# Shaping an antibody against an Acinetobacter DUF4878 protein

How does a binder cover a surface where aromatic rings, opposite charges and exposed backbone lie side by side? Rings offer area to bury, but nearby polar groups lose their water in the process and need new partners. This is the problem posed by a site spanning helices and strands of a DUF4878 domain-containing protein from Acinetobacter.

The target sequence is: MKTKLMLLAGLGLLAGCSNTDQVPNPSPAQEKVAEIAYNDLRDGKYEEFLSYLDPKLQQYFQENQKTMKKFSHSIPEGEYKSKTLMVKTFVEETGKPSEYKVSYEIAYPKNLVQYDVSFDKPNGSTKIQNFYIRVYGE

The starting antibody Fv is: VH: QITLKESGPTLVKPTQTLTLTCTFSGFSLDDSNIEVSWIRQPPGKALEWLASIGAIDYKANNPSLKSRLTVTKDTSKNQVVLTMTNMDPVDTATYYCARVKYTPKIPQKIDIWGQGTLVTVSS VL: DIQMTQSPSSLSTSVGDRVTITCRASQDVKFLLAWYQQKPGKAPKLLIYAADRLQSGVASRFSGSGSGTDFTFTISSLQPEDVATYFCQQQRLLPWTFGQGTKLEIK

Predicted starting complex, target first:
């Protein structure tokens, strides 16, 4: 259910303000897991990567290992230059599982990576429910 | 050869639910570097991105349409389905499905578009 | 959302002329900008992606430049078949947003 108090905190009066301004940042634990999972996938540490996933997502990758390896191989080798939290969304509908999604932009010398990772809710579980990687550039 | 084709009703009444199917060939949505997007264009107006769907049940919807949009896929049939609830005359537009591709060697691009289907919302 | 503003909204010029269309983003979109051509009743056709890369099969008279918030699309020598509406699109942040278009006509 929506809380009426969240509507009173909004001060986004400027054009171009993101609707994510009212959504909390990931907890330190959630942010840490997101970072480790990304690095594990980049480095081909699949068993450790899978250990951070919600059971349903873990089972999906265990049954679809080629898809997981394609994501892994798409990540540029080496260290990134920066990682920036760009978007936060929280969707809560009655009768459906909630989804807290954060989107990071990870910059490399010749690539940009959009890394989306989903949890159940802000300050909730540290198990990753879904993730997605888009790689732009050379 | 890569193709996408939109199908579904061309006329719906206000408040009805629109269901459009994108049937594609020449690629797979299990490929982590490919998405299918729905994009619409009201007559004489700018294009508007609606939703995208990719591997691992990845989905994204335009927040301006909130919960009106549902996108699903059936990879065994090479189909993506867009469902849009509570249609209104302002939703009259040509609806396109299109392929988005990116790999480490190919920058992101919306490279192949379906022909589009005009959906008119009228009583 | 990132607003994409094109200039001019319409342009009428002669065959052989150089055409320049600009696109401004309300926020930094880095190099993640594409240009499309759309003729009446047809789907958009990708011309330029990643700000300055020519799509395969597109004539070399089309080019793009810029980064960040300011982008330029150029037709080096206008041809009769180039009569169309041209628009930009950013792909850095969802929702992906499109410019309103520039209608190009020949005098």
């Amino acid at each position: 259910m929506k809380t009426k108090l969240m509507l009173l905190a909004g001060l986004g009066l400027l054009a171009g303000c993101s609707n994510t301004d009212q959504v909390p940042n990931p907890s330190p634990a959630q942010e840490k897991v997101a970072e480790i999972a990304y690095n594990d996938l980049r480095d081909g540490k699949y068993e450790e990567f899978l250990s951070y996933l919600d059971p349903k997502l873990q089972q999906y990758f265990q049954e679809n290992q080629k898809t997981m390896k394609k994501f892994s191989h798409s990540i540029p080798e080496g260290e990134y230059k920066s990682k920036t939290l760009m978007v936060k969304t929280f969707v809560e509908e009655t009768g459906k599982p909630s989804e807290y999604k954060v989107s990071y932009e990870i910059a490399y010398p010749k690539n940009l990576v959009q890394y989306d990772v989903s949890f159940d809710k802000p300050n909730g579980s540290t198990k990753i429910q879904n993730f997605y990687i888009r790689v732009y550039g050379e | 050869q890569i193709t996408l084709k939109e199908s579904g009703p061309t006329l719906v009444k206000p408040t009805q639910t629109l269901t459009l199917t994108c049937t594609f060939s020449g690629f797979s949505l299990d490929d982590s570097n490919i998405e299918v997007s729905w994009i619409r264009q009201p007559p004489g107006k700018a294009l508007e991105w609606l939703a995208s769907i990719g591997a691992i049940d990845y989905k994204a919807n335009n927040p301006s349409l909130k919960s009106r949009l549902t996108v699903t896929k059936d990879t065994s049939k090479n189909q993506v389905v867009l469902t849009m609830t509570n249609m209104d005359p302002v939703d009259t537009a040509t609806y396109y499905c299109a392929r988005v591709k990116y790999t480490p060697k190919i920058p992101q691009k919306i490279d192949i578009w379906g022909q589009g289907t005009l959906v008119t919302v009228s009583s | 959302d990132i607003q994409m503003t094109q200039s001019p909204s319409s342009l009428s010029t002669s065959v052989g002329d150089r055409v320049t269309i600009t696109c401004r983003a309300s926020q930094d979109v880095k190099f993640l900008l594409a240009w499309y051509q759309q003729k009446p009743g047809k789907a958009p056709k990708l011309l330029i992606y990643a700000a300055d890369r020519l799509q395969s099969g597109v004539a070399s008279r089309f080019s793009g430049s810029g980064s960040g918030t300011d982008f330029t699309f150029t037709i080096s020598s206008l041809q009769p078949e180039d009569v169309a509406t041209y628009f930009c699109q950013q792909q850095r942040l969802l929702p992906w947003t499109f410019g309103q278009g520039t209608k190009l006509e020949i005098k």

The prefixes H: and L: mark the antibody's heavy and light chains, target residues carry no prefix, and numbering runs sequentially along each chain. Each step is compared with the baseline, the best design so far. All structures and binding outcomes here are computational predictions, not measurements.

## The heavy chain across strands and helices

What happens when CDR-H2 takes two mutations, H:Tyr58 to Asp and H:Lys59 to Arg? Predicted binding is reduced. H:Tyr58 lies against Tyr132 and Arg134 and hydrogen-bonds to the latter, while H:Lys59 only grazes Lys101. Neither replacement can be placed reliably, so the loss of the ring is just a possible explanation. The start remains the baseline.

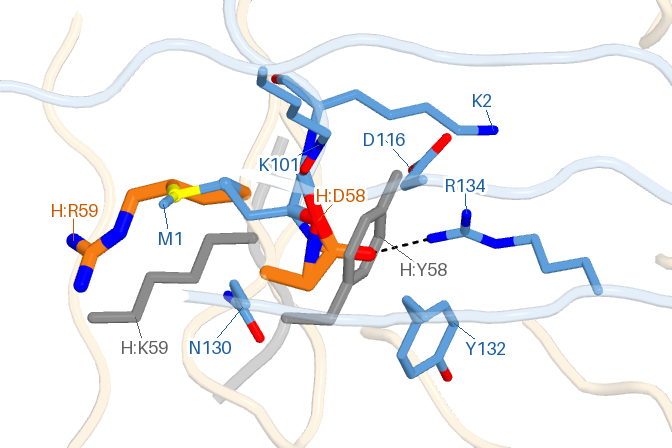
H:Tyr58 to Asp and H:Lys59 to Arg, with old side chains gray, new ones orange, and target residues including Lys101, Tyr132 and Arg134 blue. Here and below, any dashes link polar atoms that lie close in one sampled model; the text counts only contacts that most of the models share.

How do H:Ser32 to Val, H:Pro104 to Lys and L:Gln91 to Met fare together? They come out far ahead in the prediction and enter the baseline. In CDR-H1, H:Val32 extends its helix contact from Phe71 to Lys70. In CDR-H3, proline simply rests on Ser74, whereas lysine also reaches Ile75, hydrogen-bonds to the His73 backbone, and uses its own backbone to bond with Asn111 and Gly137. L:Met91 gives up a faint contact with Tyr136.

Elsewhere, H:Thr103 gains a backbone bond to Gly137, while H:Asp31 loses its salt bridge to Lys70. Replacing proline frees a backbone NH, which may help, but no single mutation can take the credit.

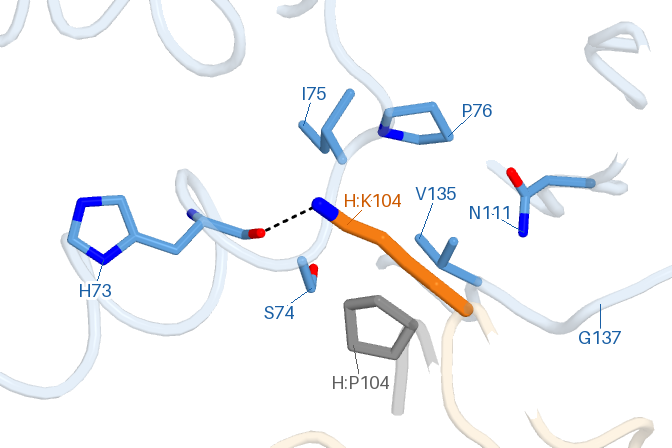
H:Pro104 to Lys beside His73, Ser74, Ile75, Asn111 and Gly137.

What does H:Tyr58 to Arg do alone? It is predicted to impair binding greatly, so tyrosine stays. The baseline tyrosine hydrogen-bonds to both Asp116 and Arg134. Arginine keeps the Tyr132 contact and forms a salt bridge with Asp116, but brings positive charge close to Lys101 and Arg134. Repulsion probably outweighs the new pairing.

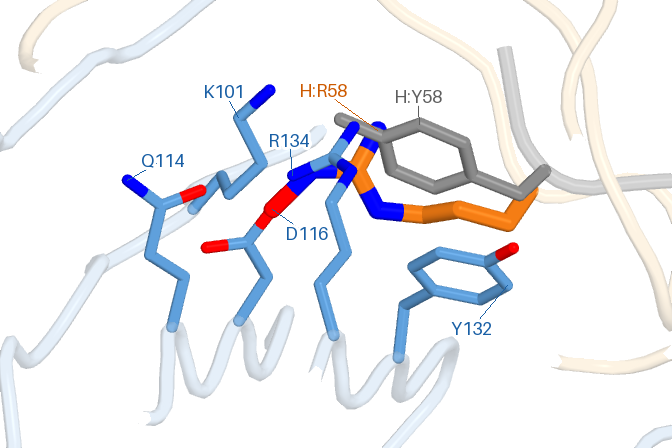
H:Tyr58 to Arg among Lys101, Asp116, Tyr132 and Arg134.

## CDR-L3 and CDR-H3

How does CDR-L3 respond to L:Arg92 to Asn? The variant comes out behind in the prediction and is dropped. A salt bridge with Glu105 gives way to a backbone hydrogen bond to Gln114, suggesting that the charge pair is worth more.

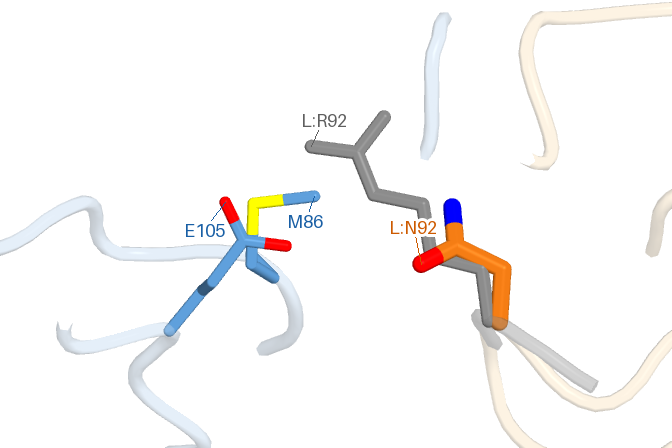
L:Arg92 to Asn near Met86 and Glu105.

What about H:Tyr102 to Leu combined with L:Arg92 to Tyr? Predicted binding is sharply reduced, and the baseline holds. H:Leu102 still touches Arg134 but lacks tyrosine's hydrogen bond to Tyr132 and contact with Tyr136. L:Tyr92 meets Glu105 with a neutral hydrogen bond in place of the salt bridge. H:Lys104 also loses contacts, so the cost may have several sources.

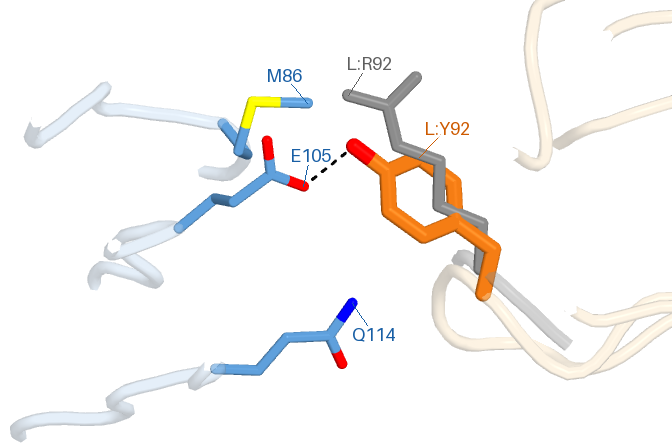
L:Arg92 to Tyr with Met86, Glu105 and Gln114.

Where do H:Tyr102 to Gly and H:Thr103 to Gly lead? The pair is predicted to improve binding and is carried forward. H:Gly102 gives up the ring's contacts and merely brushes Val135, but H:Gly103 bonds backbone to backbone with Val135 as well as Gly137. H:Glu35 also regains a hydrogen bond to Tyr132 present in the starting design. Glycine's flexibility may let the loop settle along the target strand, repaying the lost side chains.

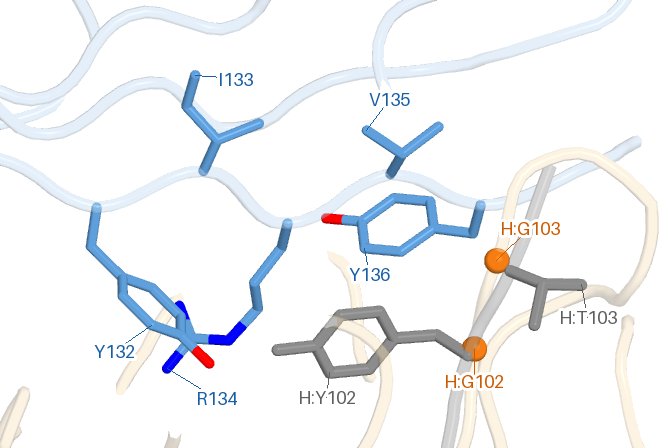
H:Tyr102 to Gly and H:Thr103 to Gly along the target stretch from Tyr132 to Tyr136.

## Around Lys101 and Arg134

Does H:Glu35 to Gln, in CDR-H1, make a difference? It comes out far behind in the prediction, and glutamate stays. Glutamine still touches Tyr132, but the hydrogen bond to that residue and the salt bridge with Arg134 disappear. Since the two side chains are nearly the same size, charge is the likely cause.

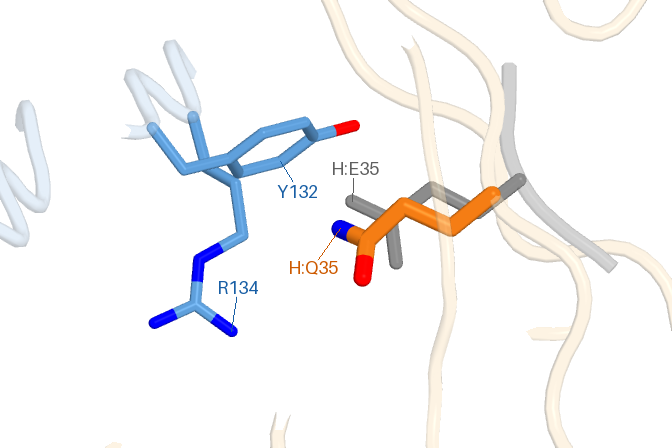
H:Glu35 to Gln facing Tyr132 and Arg134.

What follows from H:Ala60 to Asp in CDR-H2? Predicted binding is improved, and this becomes the baseline. Alanine scarcely reaches Arg134, whereas aspartate forms salt bridges with both Arg134 and Lys101, apparently enough to offset the nearby negative charge of Asp116. The H:Ala55 backbone also gains a hydrogen bond to Tyr132.

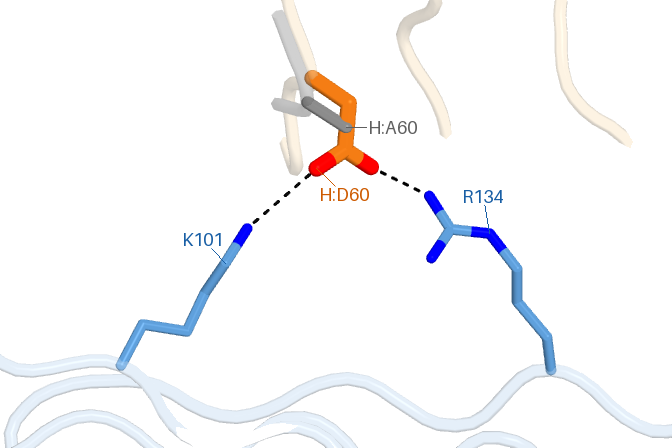
H:Ala60 to Asp beside Lys101 and Arg134.

And if the same position changes again, H:Asp60 to Gly? This step is predicted to impair binding severely, so aspartate is retained. Both salt bridges vanish, along with the H:Ala55 bond, and glycine makes no lasting contact. That supports the idea that this basic patch favors an acidic partner.

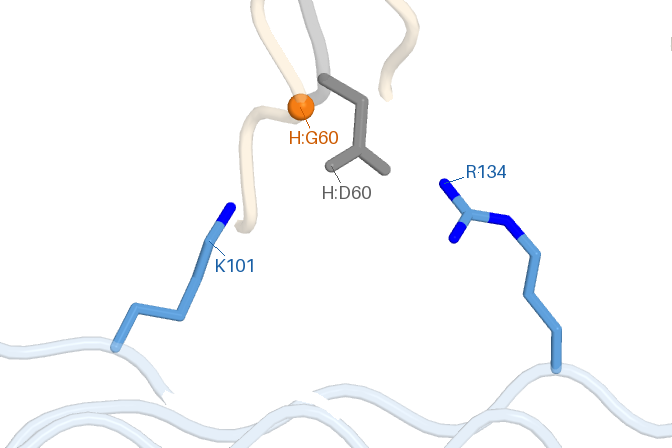
H:Asp60 to Gly beside Lys101 and Arg134.

## The helix, the central strands and the light-chain rim

How does the design take H:Val32 to Tyr with H:Tyr58 to Ser? It comes out behind in the prediction, and neither is kept. H:Tyr32 adds Ser74 to valine's contacts with Lys70 and Phe71. H:Ser58, however, touches only Tyr132, where tyrosine also covers Asp116, Asn130 and Phe131. The lost coverage plausibly exceeds any gain on the helix.

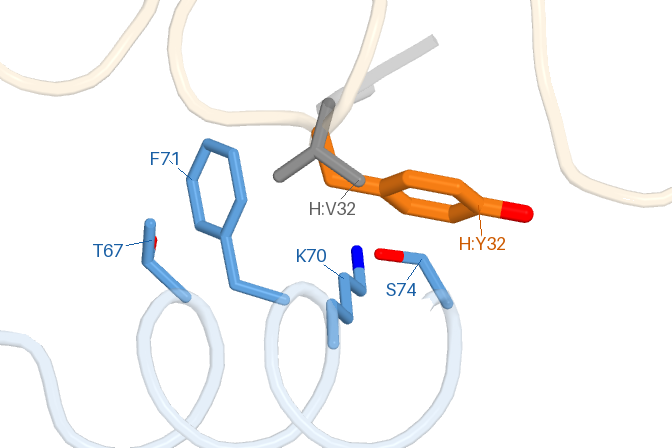
H:Val32 to Tyr against Thr67, Lys70, Phe71 and Ser74.

What is the effect of L:Phe31 to Arg in CDR-L1? Predicted binding is essentially unchanged, and the baseline stays. Phenylalanine rests against Leu112 and Glu138, while arginine finds no stable partner, so those contacts appear to contribute little.

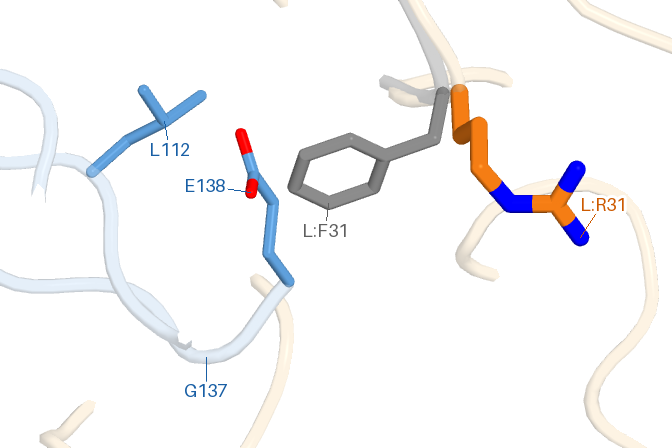
L:Phe31 to Arg near Leu112, Gly137 and Glu138.

Does shortening a side chain, H:Glu35 to Asp, matter? The two come out about level in the prediction, and glutamate remains. Aspartate lies less snugly against Tyr132 but preserves the hydrogen bond to it and the salt bridge with Arg134. Set beside the glutamine result, this suggests that the carboxylate matters more than the length.

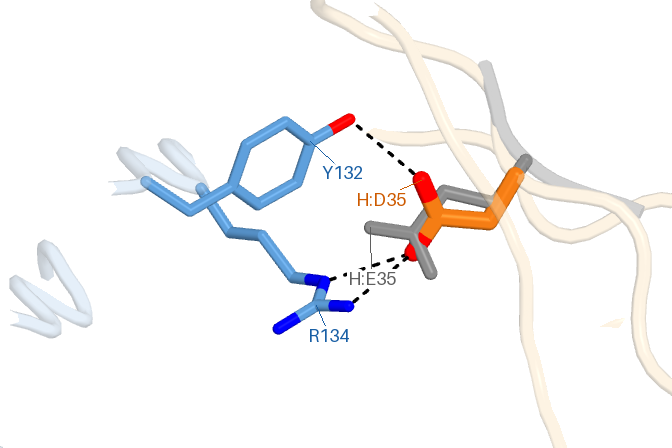
H:Glu35 to Asp facing Tyr132 and Arg134.

What comes of H:Tyr58 to Leu together with L:Leu94 to Ile? Predicted binding is reduced, leaving the baseline in place. H:Leu58 retains only the Tyr132 contact and cannot hydrogen-bond to Asp116. In CDR-L3, L:Ile94 sits at the margin near Arg134, much as leucine does. The missing tyrosine is the likelier cause, though this step does not isolate it.

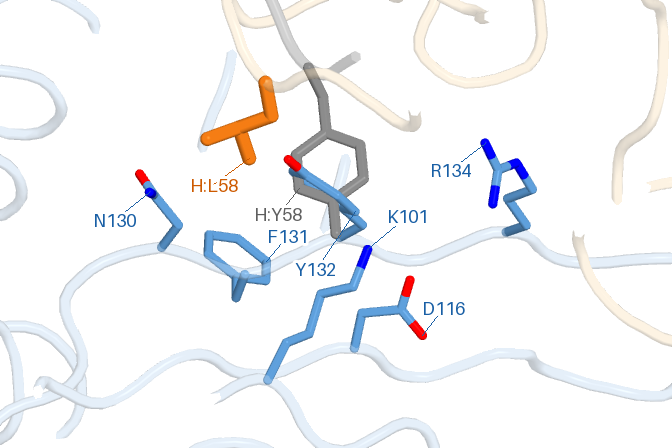
H:Tyr58 to Leu among Asp116, Asn130, Phe131 and Tyr132.

How about H:Val32 to Glu with L:Leu94 to Tyr? The combination is predicted to impair binding and is set aside. H:Glu32 touches Lys70 and Phe71 as valine does, without forming a salt bridge, and L:Tyr94 makes fuller contact with Arg134. These contacts do not readily explain the result.

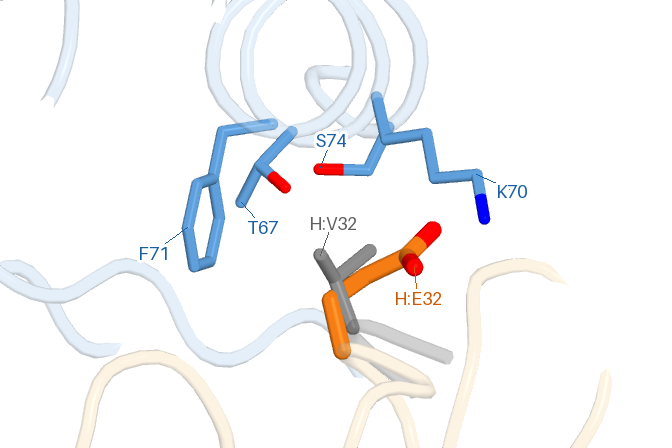
H:Val32 to Glu against Thr67, Lys70, Phe71 and Ser74.

What do H:Gly54 to Phe, H:Ile106 to Trp and L:Arg92 to His do jointly? They come out behind in the prediction and are not adopted. In CDR-H2, H:Phe54 reaches across Tyr132 and Arg134, where glycine hardly makes contact, but neighboring H:Ala55 loses its bond to Tyr132. In CDR-H3, H:Trp106 keeps the same backbone bond to Gly137. L:His92 trades the Glu105 salt bridge for a hydrogen bond, a plausible cost given the other replacements there.

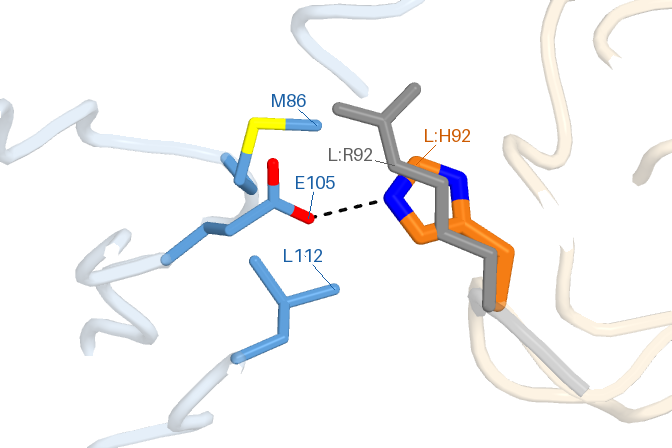
L:Arg92 to His near Met86, Glu105 and Leu112.

## The interface as a whole

The best design in this series carries H:Val32, H:Asp60, H:Gly102, H:Gly103, H:Lys104 and L:Met91. It comes out far ahead of the start in the prediction, with a confidently modelled interface.

Its sequence is: VH: QITLKESGPTLVKPTQTLTLTCTFSGFSLDDVNIEVSWIRQPPGKALEWLASIGAIDYKDNNPSLKSRLTVTKDTSKNQVVLTMTNMDPVDTATYYCARVKGGKKIPQKIDIWGQGTLVTVSS VL: DIQMTQSPSSLSTSVGDRVTITCRASQDVKFLLAWYQQKPGKAPKLLIYAADRLQSGVASRFSGSGSGTDFTFTISSLQPEDVATYFCQQMRLLPWTFGQGTKLEIK

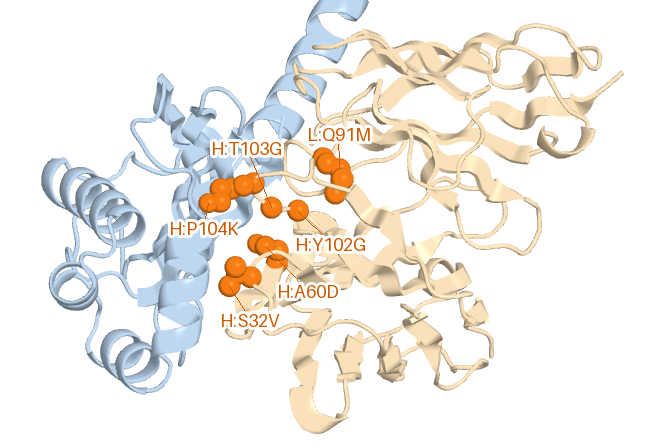
The whole complex, with the target pale blue, the binder pale orange, and side chains that differ from the start as orange spheres.

What does this target want from a binder? The predictions favor acidic side chains facing its basic patch: Glu or Asp at H:35 for Arg134, and Asp at H:60 for Lys101 and Arg134. They favor tyrosine at H:58, spanning Asp116 and Tyr132, and arginine at L:92, paired with Glu105. As parts of combined changes, they also favor valine at H:32 against the helix and a Gly-Gly-Lys stretch at H:102 to H:104 that offers its backbone to Val135 and Gly137. H:Ile56 sits among the target's aromatic rings but is untested, while L:31 tolerates arginine.

The same predictions argue against removing the negative charge at H:35 or H:60, placing positive charge at H:58, or exchanging the L:92 salt bridge for a neutral hydrogen bond.